User: What surface does this minibinder cover? Its target is a peptidase A2 domain-containing protein from Bacillota.

Target sequence: MNIHMEDGLPIVSVSLGYKGRILILNNVLLDTGCSNTIFDTDEVEEVGLIIDRKNGRPTRMYGVGGESELCFEQTIRDLEIDNFLLDSFQLQLGITKETYGFNGILGIDFMIKSGLVIDLKEKTAYRK

Starting binder: SPNGRPLTEREKRFYSVLLEITLEMIRMKLEKRARGEATEEDERELARLQSDAREIRQMLFGL

This is the structural model for those sequences.
């Protein structure tokens, strides 16, 4: 994936594949300081990534300063992020556009699972 | 919302769903306690859920 630096922050676009649908999600922050991946509910609703009232749970996403924002966490099966298949993934869903101005945040959880290599000099991220 | 700004309609919908689910989980945790089955983790989760519900109510209704 190509990284666009915006106000000093690494921004990417990712493809989301779910239930036979594909969505291109722009304005996603790459954040090695975030433990969990979160997507904006309005932005991902069309691909079927919606709050699961039965199996989801409220949780908090924490920032570096100890501030937190309420969101949902749920297990999503067979989610593809940038063509990497996650057979089971703890995904957070929230109002990141209102909270942070991004359509989502790719966190450490995805980076570890996919084996992502971030090359800040070449402004690219790829899987080993 | 913090500092008294009004919630957007989207925020209201999101936090309303969040409150509904939080209250249901509180109810289930209280039932488990009433049966004598609550674990230490259940009690910690219950306290967190009750705090979250209070915060959400404050954001939605100013209470």
């Amino acid at each position: 994936m190509n990284i666009h630096m915006e106000d000093g922050l690494p921004i990417v676009s990712v493809s989301l594949g779910y239930k036979g649908r594909i969505l291109i999600l722009n304005n996603v922050l790459l954040d090695t300081g975030c433990s969990n991946t979160i997507f904006d509910t309005d932005e991902v609703e069309e691909v079927g990534l919606i709050i699961d009232r039965k199996n989801g749970r409220p949780t908090r996403m924490y920032g570096v300063g100890g501030e937190s924002e309420l969101c949902f966490e749920q297990t999503i099966r067979d989610l593809e992020i940038d063509n990497f298949l996650l057979d089971s993934f703890q995904l957070q869903l929230g109002i990141t556009k209102e909270t942070y101005g991004f359509n989502g945040i790719l966190g450490i959880d995805f980076m570890i699972k996919s084996g992502l290599v971030i090359d800040l000099k070449e402004k690219t991220a790829y899987r080993k | 919302s913090p500092n008294g700004r009004p919630l957007t309609e989207r925020e209201k919908r999101f936090y309303s769903v969040l409150l509904e689910i939080t209250l249901e989980m509180i109810r289930m945790k209280l039932e488990k306690r009433a049966r004598g089955e609550a674990t230490e983790e259940d009690e910690r989760e219950l306290a967190r859920l009750q705090s979250d519900a209070r915060e959400i109510r404050q954001m939605l209704f100013g209470l």

Advisor: Its two helices lie across strands, loops and a short helical stretch of the target. Nonpolar target residues I51, P58, L70, F72 and I95 sit among acidic D40, D42 and E98 and basic R53, R57 and R60. All structures and binding effects here are computed predictions, not measurements.

User: Each round builds on the best design so far, the baseline. How do F14T and I21V together affect complex formation?

Advisor: It is predicted to be disfavoured. In the binder's first helix, F14 packs against target T41, I51, C71, G94 and I95, while threonine reaches only I95. V21 keeps target R53 and F72 but loses P58. Reduced packing probably explains the drop, though neither swap is isolated.

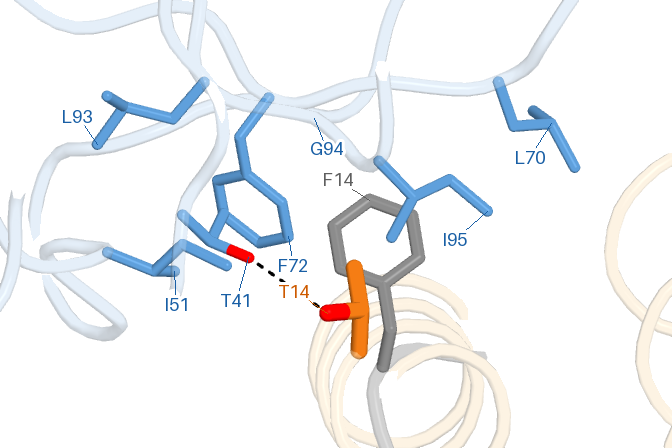
F14T near target T41, I51 and I95, with the old side chain gray, the new one orange and target residues blue. Here and below, any dashes link polar atoms that lie close in one sampled model; the text goes by what most predictions agree on, which may be fewer bonds.

User: Can V17E out-bind the baseline?

Advisor: No, the prediction is a tie. This first-helix position trades valine's packing on target R53 for glutamate's packing on I51, apparently an even exchange.

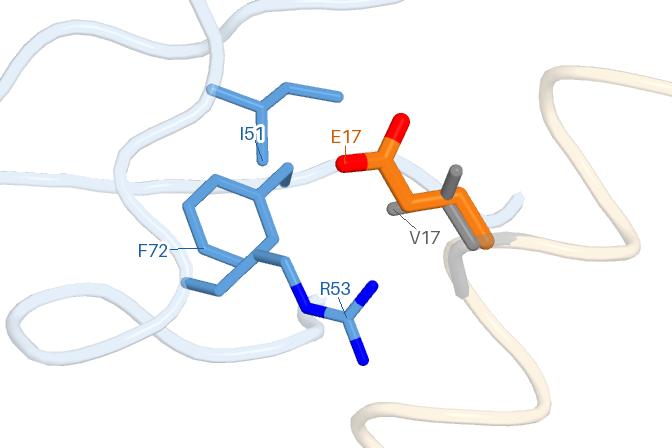
V17E beside target I51, R53 and F72.

User: Does L18V raise, lower or preserve binding?

Advisor: It preserves predicted binding. L18, in the first helix, rests on target P58, L70 and F72, whereas the shorter valine only grazes P58. Binder Y15 picks up L70 as binder D52 lets go, which may partly compensate.

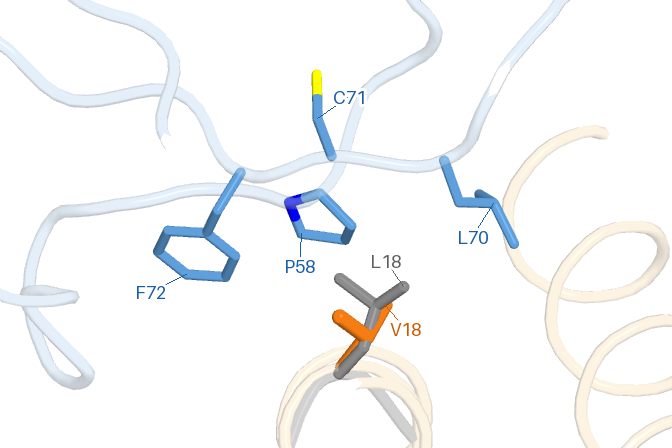
L18V near target P58, L70 and F72.

User: What does M25L do to binding strength?

Advisor: Modelled strength is unaffected. Further along the first helix, methionine touches target R57 and P58. Leucine keeps only P58, suggesting that the R57 contact adds little.

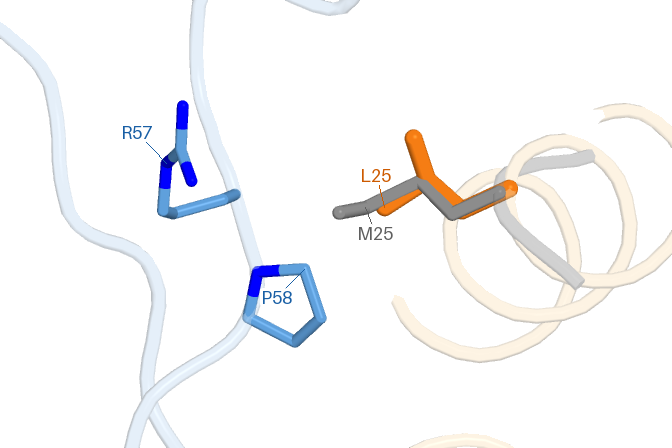
M25L beside target R57 and P58.

User: Is F14V with L18V worse than the baseline?

Advisor: Yes, it is predicted to be far worse. The complex cannot be modelled reliably, so there are no new contacts to read. Since L18V alone is tolerated, suspicion falls on losing the F14 ring, though shrinking both neighbouring side chains may compound the damage.

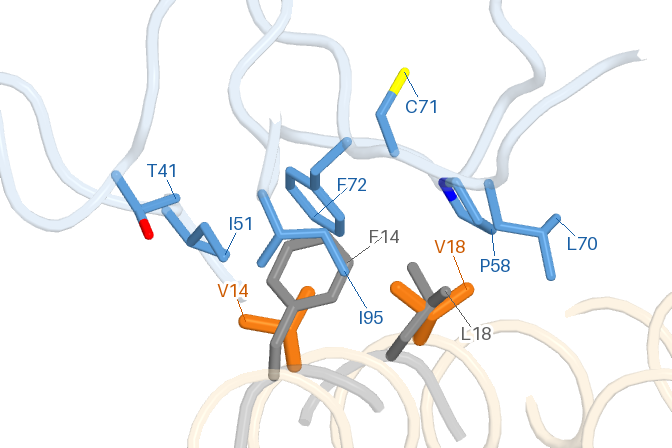
F14V and L18V with target residues including I51, L70, F72 and I95.

User: Does M25L with E55Q improve affinity?

Advisor: No, predicted affinity is steady. L25 again keeps target P58. In the binder's second helix, E55's salt bridge to target R60 becomes a hydrogen bond from glutamine, so that charge seems dispensable.

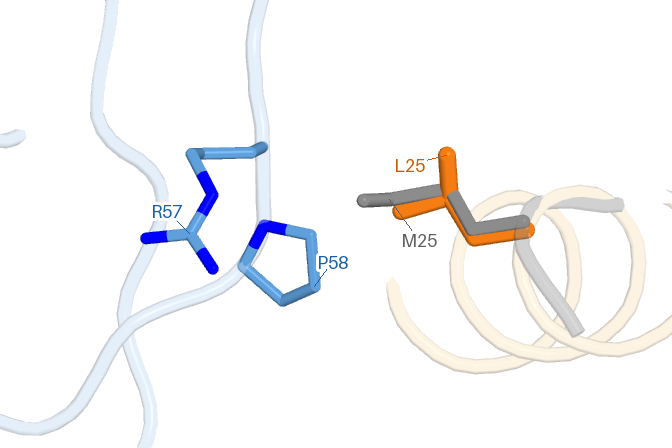
M25L with target R57 and P58.

User: How do V17E and L63F affect complex formation?

Advisor: They are predicted to leave it unaffected. Position 17 again shifts from target R53 to I51. Position 63, at the binder's tail, makes no lasting target contact as either leucine or phenylalanine.

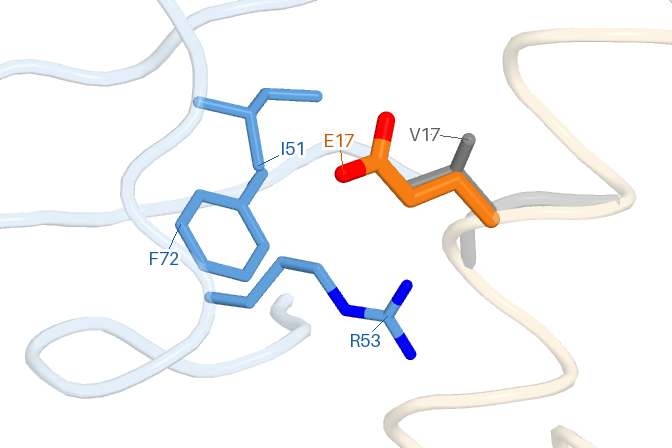
V17E with target I51, R53 and F72.

User: Can R10H out-bind the baseline?

Advisor: Yes, it is predicted to, and it becomes the baseline. Early in the first helix, R10 forms salt bridges with target D40 and D42. Histidine gives these up, keeps the hydrogen bond to T41 and the packing on D42 and I95, and both hydrogen-bonds to and packs against E98. Binder R13 now pairs with D42. The compact ring may fit this polar patch better while its neighbour takes over the charge pairing.

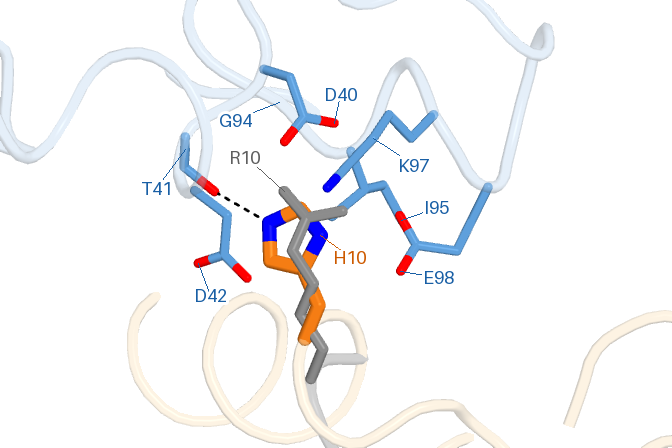
R10H among target D40, T41, D42, I95 and E98.

User: Does T8D raise, lower or preserve binding?

Advisor: It lowers predicted binding, so T8 stays. In the loop before the first helix, threonine hydrogen-bonds to target E98. Aspartate still touches E98 but loses that bond and brings two negative charges together, a likely source of repulsion.

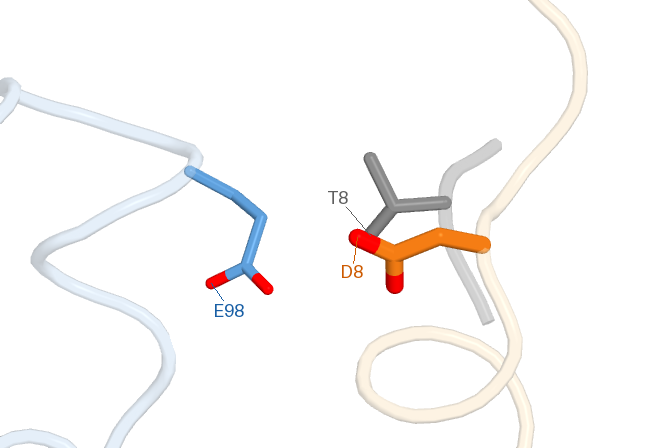
T8D next to target E98.

User: What impact does F14L have on binding strength?

Advisor: Computed strength decreases. Leucine holds target G94 and I95 but loses T41, I51, L70 and C71. Being hydrophobic is apparently not enough here without the ring's reach.

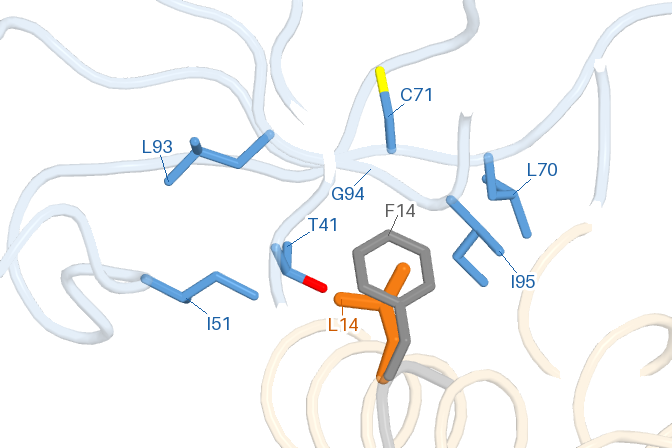
F14L among target T41, I51, C71, G94 and I95.

User: Is E55L worse than the baseline?

Advisor: No, it is predicted to be equivalent. The salt bridge to target R60 disappears, and leucine merely brushes R60 and L70. As with glutamine, this suggests the pairing contributes little.

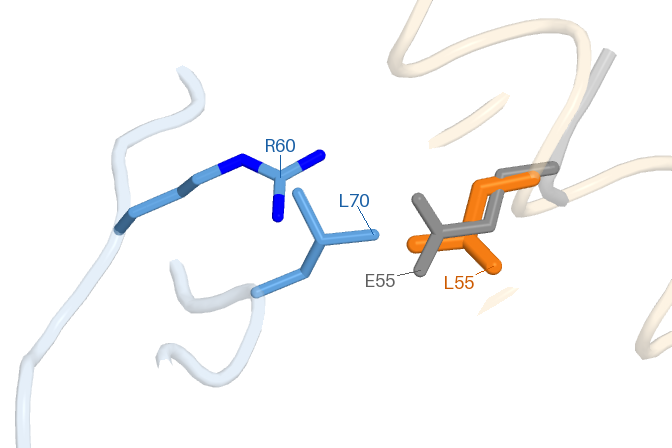
E55L near target R60 and L70.

User: Does D52Y improve affinity?

Advisor: Yes, predicted affinity improves, and Y52 joins H10 in the baseline. This second-helix position exchanges a salt bridge with target R60 for packing on P58, T59 and L70. Nearby contacts shift too, with binder L18 regaining P58 and binder E55 reaching L70. A broad ring plausibly covers this largely nonpolar strand surface better than a small acid.

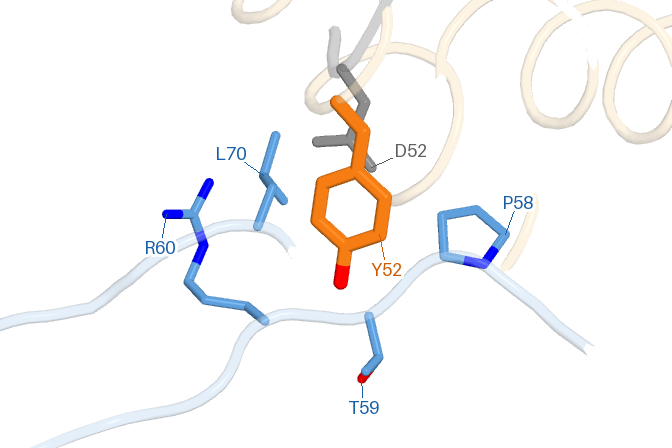
D52Y beside target P58, T59, R60 and L70.

User: How does E20D affect complex formation?

Advisor: No real change is predicted. E20, in the first helix, forms a salt bridge with target R53, which the shorter aspartate hardly reaches. Perhaps surrounding water weakens this pair enough that little is lost.

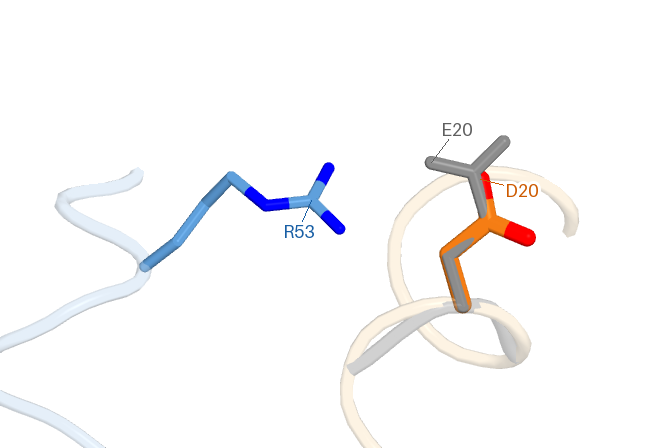
E20D near target R53.

User: Can F14A out-bind the baseline?

Advisor: No, it is predicted to fall short. Alanine keeps target I95 but loses T41, I51, C71, L93 and G94. Binder V17 gains a contact with F72, but the space left by the ring probably stays underfilled.

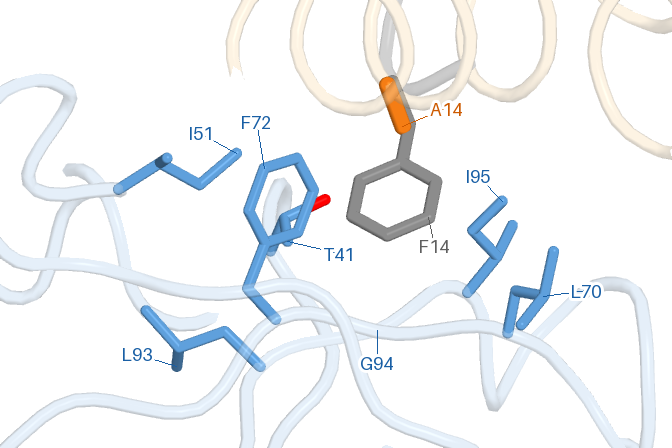
F14A with target T41, I51, L93, G94 and I95.

User: Does R5Q raise, lower or preserve binding?

Advisor: It preserves modelled binding. In the binder's opening loop, R5 only skims target E98 and glutamine makes no consistent contact, so there seems little to lose.

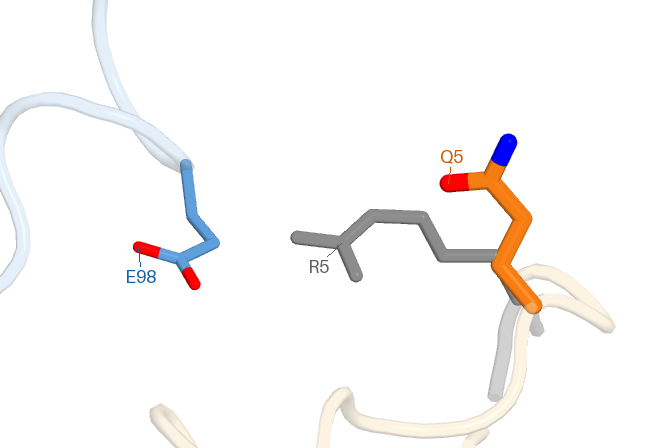
R5Q with target E98.

User: What do H10R and V17L together do to binding strength?

Advisor: Predicted strength is unaffected, so the baseline stands. R10 forms salt bridges with target D40, D42 and E98, but binder T8 loses E98 and binder R13 loses D42. L17 keeps target I51 and drops R53. The contacts do not settle why restoring arginine costs nothing here, and the accompanying swap could mask its effect.

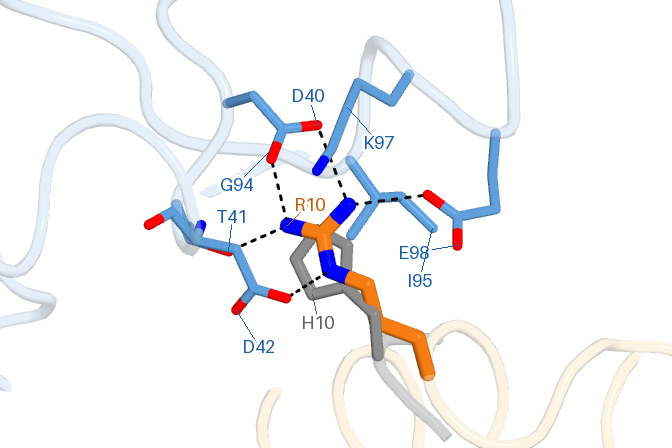
H10R among target D40, T41, D42, I95 and E98.

User: Is P2K with V17E worse than the baseline?

Advisor: No, it is predicted to be better, and both swaps are kept. Near the binder's N-terminus, P2 has no lasting target contact, while lysine forms a salt bridge with target E69 and a hydrogen bond with T99. E17 keeps target I51 and turns valine's packing on R53 into a salt bridge. V17E ties in earlier rounds, but without that bridge and on a different baseline, so either swap or both may be responsible.

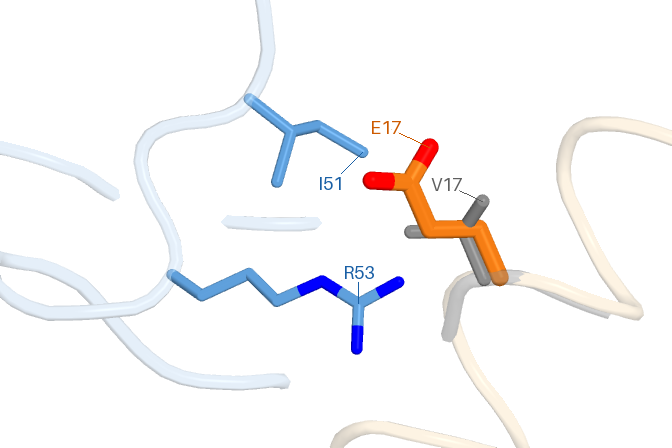
V17E beside target I51 and R53.

User: Which design is best overall?

Advisor: The one carrying P2K, R10H, V17E and D52Y. It is predicted to bind far better than the start, with a confidently modelled interface.

Final binder: SKNGRPLTEHEKRFYSELLEITLEMIRMKLEKRARGEATEEDERELARLQSYAREIRQMLFGL

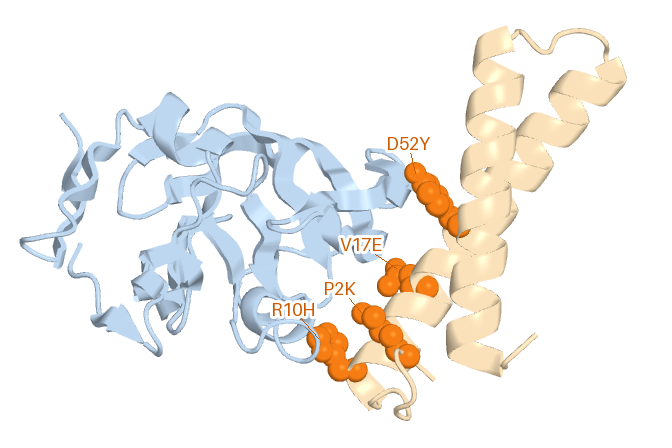
The whole final complex, with the target pale blue, the binder pale orange and side chains that differ from the start as orange spheres.

User: What does this target want from a binder?

Advisor: The predictions favour a large aromatic at binder position 14, spanning target T41, I51, C71, L93, G94 and I95, and a tyrosine at 52 over P58, T59 and L70. Binder L18, I21 and M25 add nonpolar packing around target P58, with some latitude at 18 and 25.

Near target E98, they favour a neutral hydrogen-bond donor such as threonine at binder position 8. Histidine suits position 10, although arginine ties when paired with L17. Lysine at 2 and glutamate at 17, facing target E69 and R53, are favoured as a pair, while the salt bridges from binder positions 20 and 55 look optional.

The changes to avoid are an acid at position 8 and a smaller side chain at 14, especially with 18 shrunk as well.